Researcher: What is the target, and where does the binder sit?

Modeller: It is a surface-adhesin protein E-like domain-containing protein from Cyanophyceae, possibly a single domain of it. The binder, a nanobody, covers a site made of strands, loops and a bit of helix. All structures and binding effects here are computed predictions, not measurements.

Researcher: The target sequence is: MRLRRLILASITTFFTTLPAAADQWVFVARDHNDIDYYVDPEFVERRHNTVWFWQMSVFPEPDEQGLLARKTYSAMICPLRAWRPVAIARFNVQGELITRTQLSNDEPLQFFTSGSVGEAIWKLVCQTEDFS

The starting nanobody is: QVKLEESGGGLVQAGRSLRLSCAASEHLSSFDIVGWFRQAPGKERESVAVIQVFGGIPSYADSVKGRFTISRDNAKKTLYLQMNSLKPEDTAVYYCAAFSYSDGDYLSWGQGTQVTVSS

Predicted complex (target, then binder):
């Protein structure tokens, strides 16, 4: 039984006030720190210019508090190539919630560069051409 | 619809400064995000600097942090980009944009102003 499979199976129970993820994670990329990045391809909401979706980071080793995975509900404003987190949940190796943070609507936007994980996520969630 | 009009572009030597202005047809508080974007020839449009209007929180691209400052004058309905220590790599058409989450998301762009930085 792989650690990452157990974590993926536990997604739907931690955001009672947020839309549930579909638990069908698509691998996007691994960065130079061996962090694996996933996106749930079933978008929670899409408007002309903005996609709300679940993403997940899986760390190579647990930290001192047992953090192994971070699930983030994110808003991507596709033509601005900019995103912000809406909510973050952190999970241990057993898939148990460690912390949950609800962020404000004015959380700072984050940009990404060519070749980054952020661009790979953007290409996946924004590649449908429904912006107008 | 919202009208956005950029000004202040031009030809400038590397190391010098320019200030861009964007005049809006509406109060800036009617938007959620206002900002500056740029596109160099043959390149994709990229984010330069934005303000989250409520909260006044700026975000900057790494390539401009410490050199560029976004600001606004609500009474004049104007957004600014102060560009210091300009580099040839900053050469681009600069666009103002305004975005609102309301009523199915609005995004408005200006027509752009050329900034050319010579060595």
């Amino acid at each position: 039984m792989r650690l990452r499979r157990l974590i993926l199976a536990s997604i739907t129970t931690f955001f009672t006030t947020l839309p549930a993820a579909a638990d069908q994670w698509v691998f996007v990329a691994r960065d130079h720190n061996d962090i694996d990045y996933y996106v749930d391809p079933e978008f929670v909401e899409r408007r002309h210019n903005t996609v709300w979706f679940w993403q997940m980071s899986v760390f190579p080793e647990p930290d001192e508090q047992g953090l192994l995975a971070r699930k983030t509900y994110s808003a991507m404003i596709c033509p601005l190539r900019a995103w912000r987190p809406v909510a973050i949940a952190r999970f241990n190796v057993q898939g148990e919630l460690i912390t949950r943070t609800q962020l404000s609507n004015d959380e700072p936007l984050q940009f990404f560069t060519s070749g980054s994980v952020g661009e790979a996520i953007w290409k996946l969630v924004c590649q449908t051409e429904d912006f107008s | 619809q919202v009208k956005l009009e950029e000004s202040g572009g031009g030809l400038v030597q590397a190391g010098r400064s320019l200030r861009l202005s964007c005049a809006a047809s509406e109060h800036l508080s009617s938007f959620d995000i206002v900002g500056w974007f740029r596109q160099a020839p043959g390149k994709e449009r990229e984010s330069v600097a934005v303000i989250q209007v409520f909260g006044g929180i700026p975000s900057y691209a790494d390539s401009v942090k410490g050199r560029f400052t976004i600001s606004r004058d609500n009474a004049k309905k104007t957004l600014y980009l102060q560009m210091n220590s300009l580099k040839p790599e900053d050469t681009a058409v600069y666009y103002c944009a305004a975005f609102s989450y309301s009523d199915g998301d609005y995004l408005s762009w200006g027509q752009g102003t050329q900034v050319t930085v010579s060595s």

Numbering runs sequentially along each chain, not by an antibody scheme. What touches what?

Modeller: The binder's CDR3 meets target R47, T50 and the hydrophobic group I77, P79 and L80. Its CDR2 lies along the target loop from D106 to F111, and its framework residues F37 and W109 rest on target L80.

Researcher: We begin with P to T at position 58, a CDR2 residue with no stable target contact. Is the predicted binding tighter or looser?

Modeller: Tighter, so this becomes the template, the design that further changes build on. T58 makes no stable contact either, but binder Q52 gains a hydrogen bond to the target's L109 backbone, while binder V50 and Y101 lose some packing. Removing proline may let CDR2 settle differently.

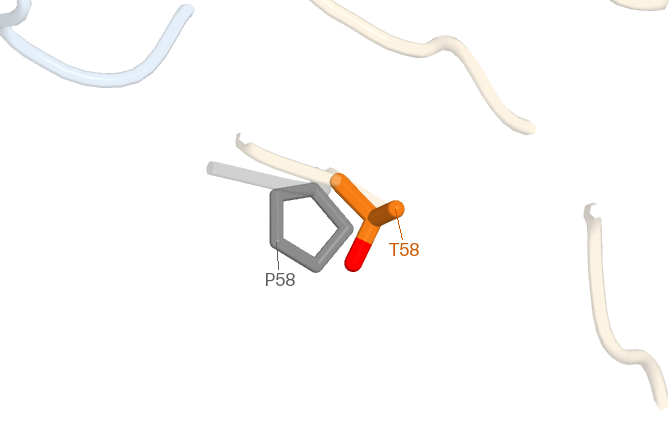
P to T at position 58, old side chain gray and new orange, with no target residue (blue in close-ups) near enough to draw. The close-ups each come from a single predicted structure, whose polar contacts are dashed; the description keeps to bonds found in a majority of the models.

Researcher: In CDR3, take G to K at position 104 and L to F at position 107. The glycine grazes target H48, and the leucine rests on target P79. Is binding tightened or loosened?

Modeller: Loosened, by the look of the prediction, so the template stays. K104 finds no lasting partner. F107 reaches target L80 as well as P79, while binder W109 loses L80, so the ring may crowd its neighbour. Either change could be responsible.

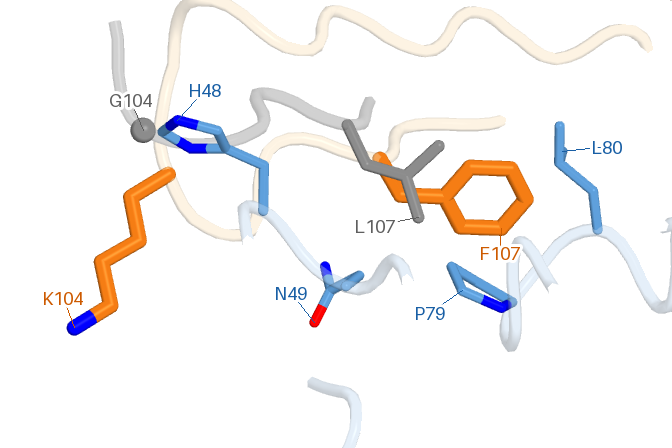
G to K at position 104 and L to F at position 107, with target H48, N49, P79 and L80.

Researcher: Next come I to R at position 57 and F to Y at position 99. In CDR2, I57 lies against target D106 and P108; in CDR3, F99 covers target I77 and L80. Does this impair binding?

Modeller: Yes, predicted binding is impaired, and neither is kept. R57 retains target P108 and hydrogen-bonds to the D106 backbone. Y99 adds contact with target N49 and a hydrogen bond to T50. The new bonds may not repay the cost of stripping water from polar groups.

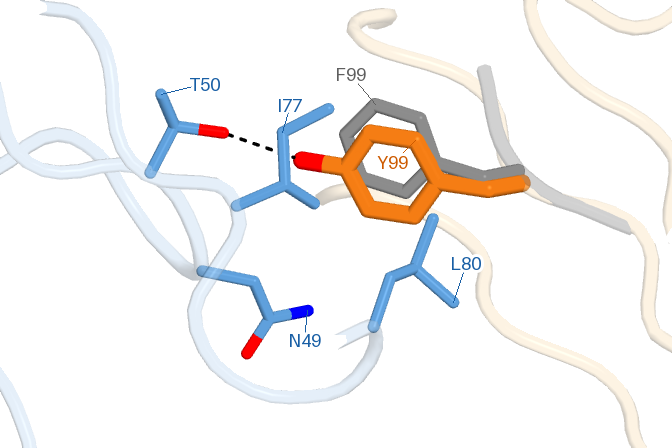
F to Y at position 99, with target N49, T50, I77 and L80.

Researcher: Now G to D at position 104 and D to E at position 105. G104 grazes target H48; D105 touches target R47 and H48 and hydrogen-bonds with N49. True or false: predicted binding is weaker than the template's.

Modeller: False; it is predicted to be tighter, and both changes enter the template. D104 still only grazes target H48. E105 lies against target R47, N49 and T50, keeping the N49 bonds and adding bonds to T50's backbone and side chain. Glutamate's extra reach is a plausible reason, though D104 may contribute.

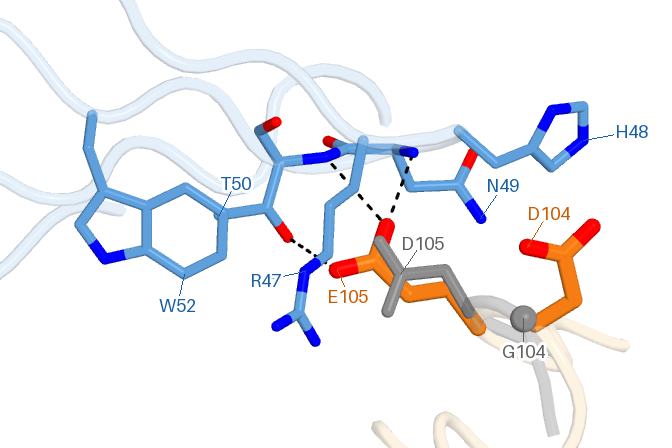
G to D at position 104 and D to E at position 105, with target R47, H48, N49, T50 and W52.

Researcher: Consider Q to Y at position 52 and E to H at position 105. Q52, in CDR2, touches target P108 and L109 and bonds to the E107 and L109 backbone. E105 holds the target's R47 to T50 stretch. Would this bind better or worse?

Modeller: Far worse than the template, in the prediction. The pose shifts. Y52 loses the bond to target E107, and H105 leaves target R47 for W52 and I77, though it still bonds to N49 and T50. Rings may fit poorly where flexible polar side chains reach the backbone.

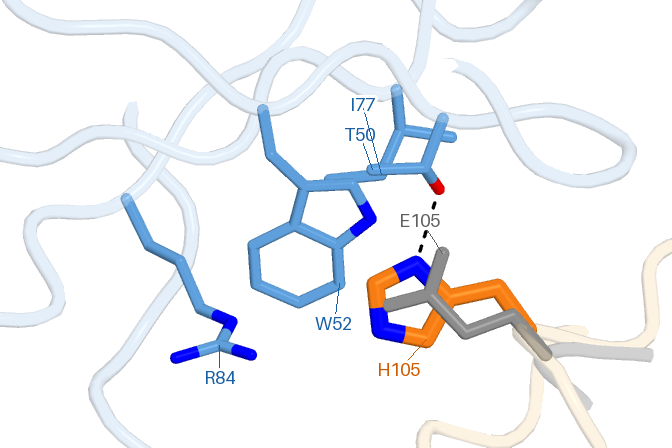
E to H at position 105, the old binder laid onto the new pose, with target T50, W52, I77 and R84.

Researcher: What about Y to K at position 101, where the CDR3 tyrosine leans on target I77? Tighter or looser?

Modeller: Much looser, as modelled. K101 bonds to the target's N105 backbone but abandons I77 and sits near positively charged R84. Lost packing and charge repulsion probably both matter.

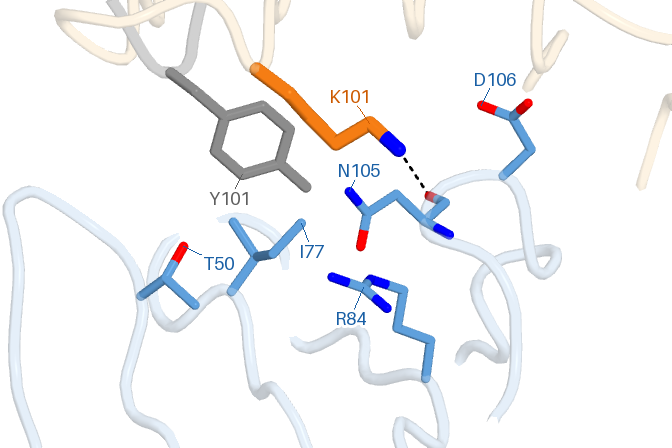
Y to K at position 101, with target T50, I77, R84, N105 and D106.

Researcher: This round has Q to R at position 52 and L to P at position 107. The glutamine bonds to target E107 and L109; the leucine touches target P79. Is binding tightened or loosened?

Modeller: Greatly loosened, the prediction suggests. R52 bonds to the target backbone at N105 and E107, but also brings a positive charge near target R84. P107 touches target P79 and L80, while binder E105 loses contacts with target R47 and N49. Repulsion, a proline-distorted CDR3 or both could explain it.

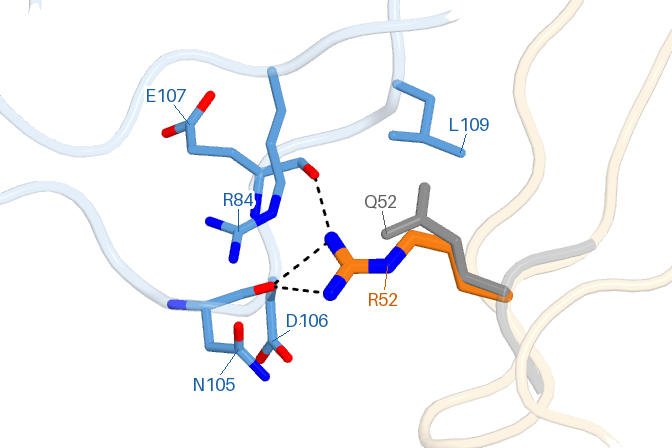
Q to R at position 52, the old binder laid onto the new pose, with target R84, N105, D106, E107 and L109.

Researcher: In CDR1, the isoleucine contacts target L80 and L109. Does I to Y at position 33 impair binding?

Modeller: Yes, predicted binding is severely impaired. Y33 adds target I77, but binder Q52 loses its backbone bonds to target E107 and L109. The larger ring seems to gain its place at Q52's expense.

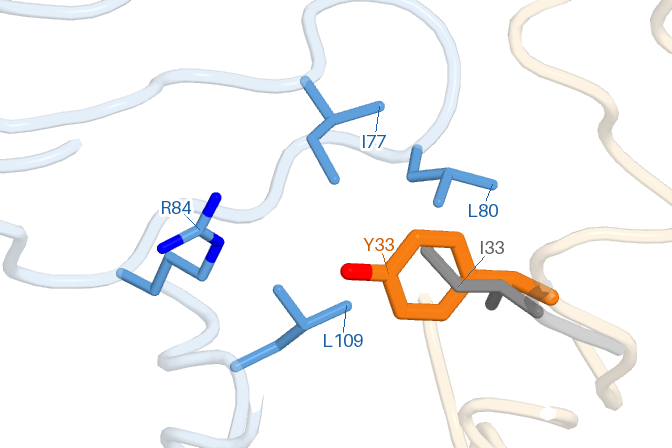
I to Y at position 33, with target I77, L80, R84 and L109.

Researcher: Take F to I at position 99 and E to S at position 105. F99 touches target N49, I77 and L80, and E105 bonds to target N49 and T50. True or false: this is expected to bind less tightly.

Modeller: True, with a large predicted loss. I99 keeps only target L80, and S105 has no lasting contact. Both may simply be too short.

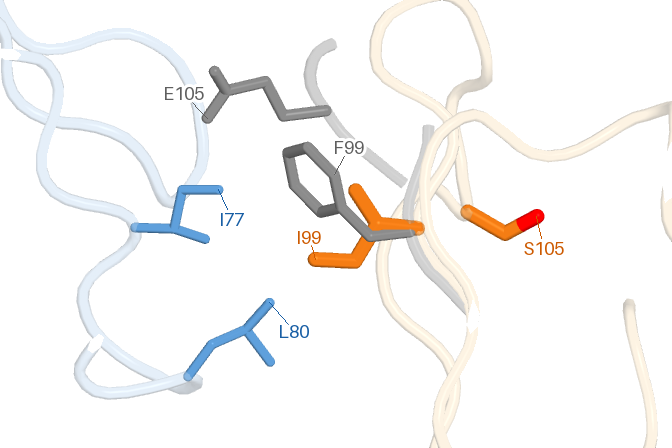
F to I at position 99 and E to S at position 105, the old binder laid onto the new pose, with target I77 and L80.

Researcher: In CDR2, try F to P at position 54 and S to G at position 59. F54 brushes target D106; S59 bonds to the target's L109 backbone and touches F111. Better or worse?

Modeller: Predicted binding is worse than the template's. P54 has no stable contact, and G59 loses the bond and hardly reaches target F111. That loss may outweigh the new backbone bonds CDR3 makes to target R47 and H48, though the proline could also cost something.

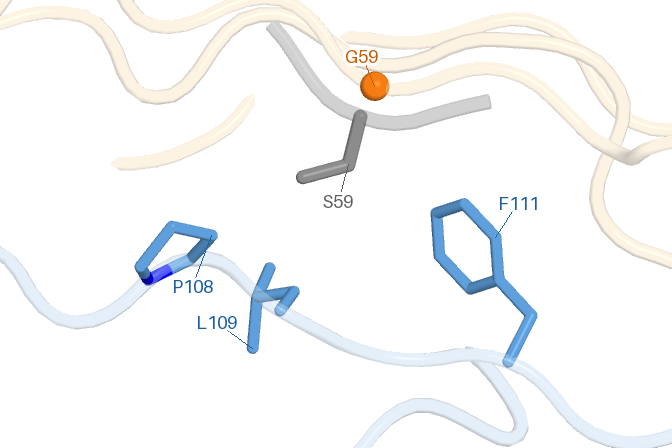
S to G at position 59, with target P108, L109 and F111.

Researcher: Next are I to L at position 57 and Y to N at position 101. I57 touches target D106 and P108, and Y101 touches target I77. A tighter or a looser binder?

Modeller: A far looser one, as computed. L57 keeps only target P108. N101 bonds through its backbone to target R47 but leaves I77. As with lysine there, the missing ring is a likely cause, although this round cannot separate the changes.

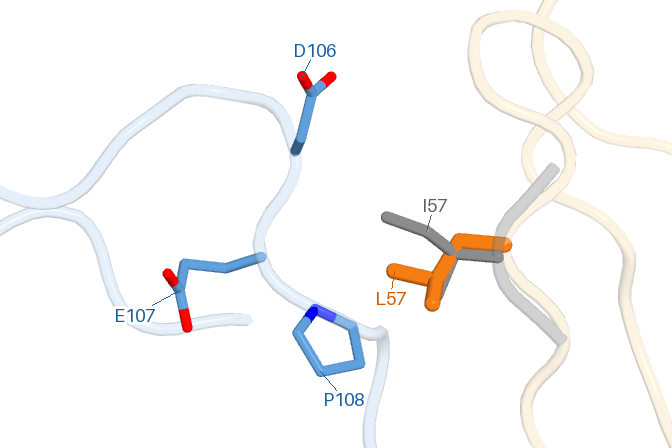
I to L at position 57, with target D106, E107 and P108.

Researcher: Now Q to F at position 52 and E to T at position 105, replacing the residues that bond to target E107 and L109, and to target N49 and T50. Tightened or loosened?

Modeller: Sharply loosened, by the prediction. No reliable pose emerges, so contacts cannot explain it. Chemically, phenylalanine lacks glutamine's hydrogen-bonding amide, and threonine lacks glutamate's reach.

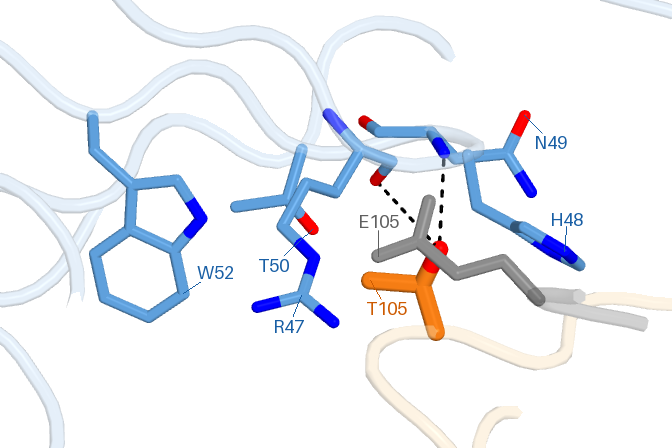
E to T at position 105, with target R47, H48, N49, T50 and W52.

Researcher: Consider F to D at position 54 and S to T at position 59. Again, F54 brushes target D106, while S59 meets target L109 and F111. Does this impair binding?

Modeller: No, it improves predicted binding, and both join the template. D54 has no stable contact, and T59 keeps the backbone bond to target L109 and the packing on F111. The contacts don't explain the gain. Threonine may steady the strand, or aspartate may suit an exposed position.

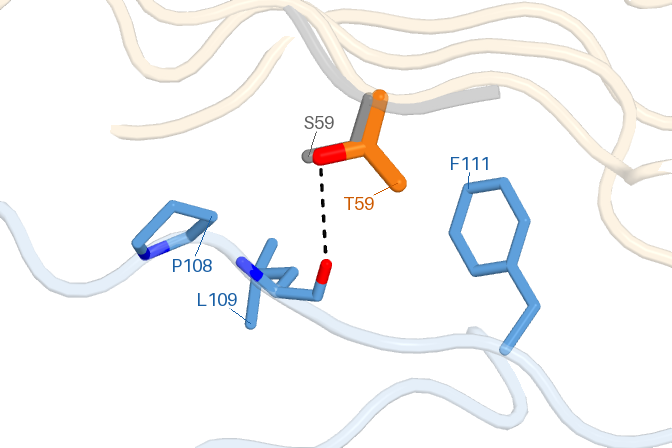
S to T at position 59, with target P108, L109 and F111.

Researcher: Still in CDR2, take V to I at position 50 and T to L at position 59. Both old residues touch target F111, and T59 bonds to target L109. True or false: modelled binding weakens.

Modeller: True, it is modelled as far weaker. Both new residues touch target L109 and F111, and L59 adds target Q110, but the hydrogen bond is gone. Binder E105 also loses bonds. Extra hydrophobic bulk seems a poor trade here.

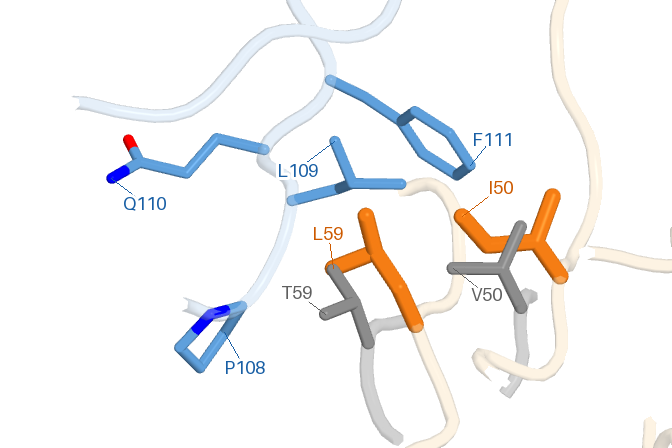
V to I at position 50 and T to L at position 59, with target P108, L109, Q110 and F111.

Researcher: Would F to D at position 99, replacing the ring on target I77 and L80, bind better or worse?

Modeller: Far worse, the prediction says. D99 bonds to target N49 but leaves both hydrophobic residues, and binder E105 loses contacts with target R47 and N49. A small charged group probably cannot cover this greasy patch.

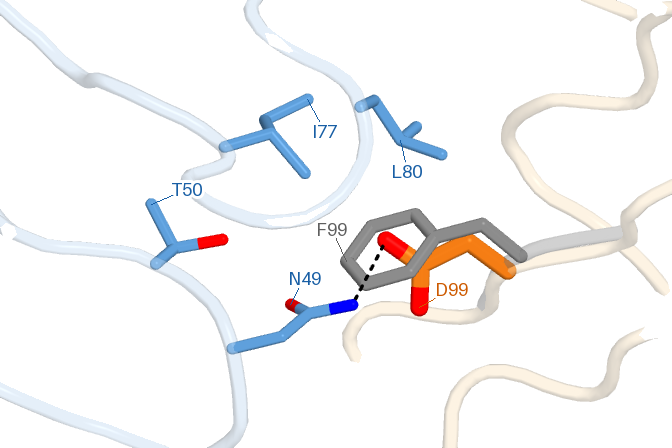
F to D at position 99, with target N49, T50, I77 and L80.

Researcher: And I to T at position 33? In this template the isoleucine rests on target L109. Tighter or looser?

Modeller: Much looser, as predicted. T33 still touches target L109, but the pose shifts, and binder S47 and T59 lose their bonds to the target backbone. With tyrosine also faring poorly, this position seems to need isoleucine's size and hydrophobicity.

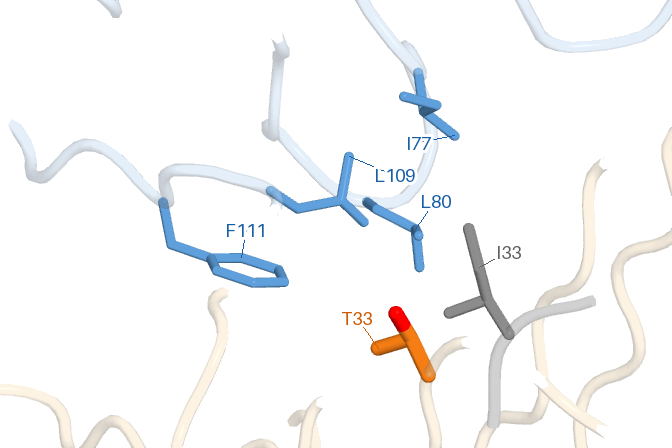
I to T at position 33, with target I77, L80, L109 and F111.

Researcher: Suppose I to T at position 33 comes with L to F at position 107, altering the residues on target L109 and P79. Is binding tightened or loosened?

Modeller: Heavily loosened in the prediction, with no trustworthy pose to interpret. The threonine is damaging alone, and phenylalanine evidently does not rescue it.

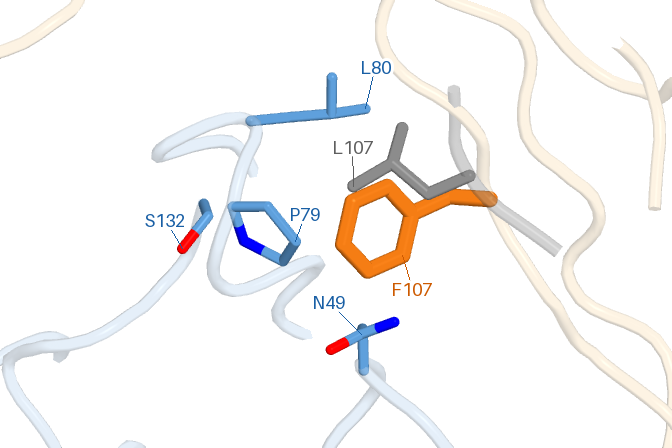
L to F at position 107, with target N49, P79, L80 and S132.

Researcher: Does L to S at position 107, replacing the leucine against target P79, impair binding?

Modeller: Yes, predicted binding falls steeply. S107 trades target P79 for a hydrogen bond to N49, and binder T59 and E105 each lose a bond to the target backbone. Leucine's packing probably helps hold CDR3 in place.

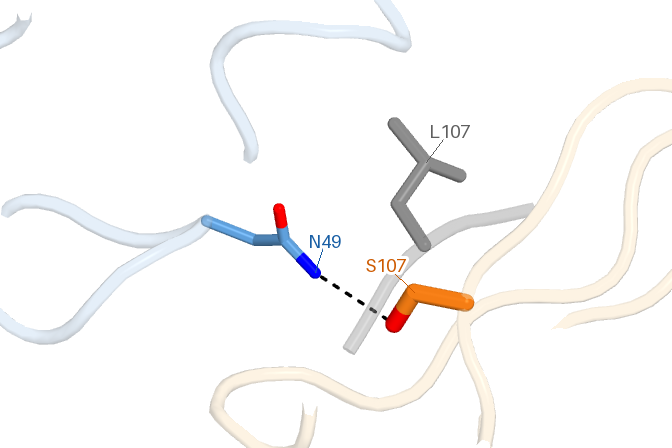
L to S at position 107, the old binder laid onto the new pose, with target N49.

Researcher: Which design comes out best?

Modeller: The template carrying F to D at position 54, P to T at position 58, S to T at position 59, G to D at position 104 and D to E at position 105. It is predicted to bind far better than the start, with a confidently modelled interface.

Its sequence is: QVKLEESGGGLVQAGRSLRLSCAASEHLSSFDIVGWFRQAPGKERESVAVIQVDGGITTYADSVKGRFTISRDNAKKTLYLQMNSLKPEDTAVYYCAAFSYSDDEYLSWGQGTQVTVSS

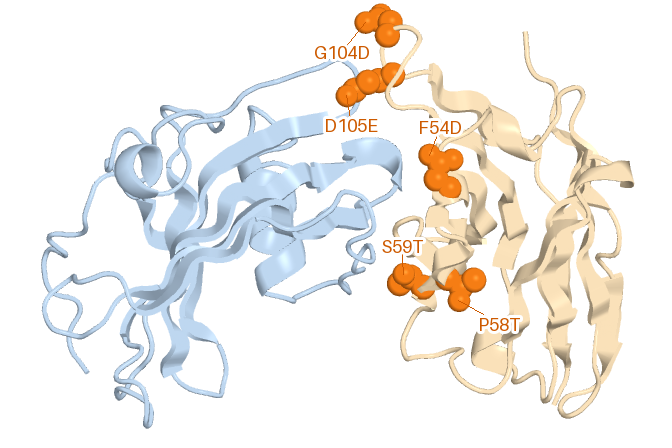
The whole final complex, target pale blue and binder pale orange, with side chains that differ from the start as orange spheres.

Researcher: So what does this target want from a binder?

Modeller: The predictions favor a closely fitted hydrophobic centre: binder I33 on target L109, aromatic F99 and Y101 on target I77, L107 on target P79, and framework F37 and W109 on target L80.

Around it, they favor polar side chains that reach the target's backbone. Binder E105 engages target H48 to T50, while binder Q52 and a small hydroxyl residue at 59 engage the target's E107 to L109 stretch, flanked by packing from binder V50 and I57. Threonine is preferred to proline at binder position 58; the aspartates at 54 and 104 are supported only as parts of pairs.

The predictions disfavor positive charge near target R84, added bulk that disrupts those backbone bonds, and small polar replacements in the hydrophobic centre, even when they bring a new hydrogen bond.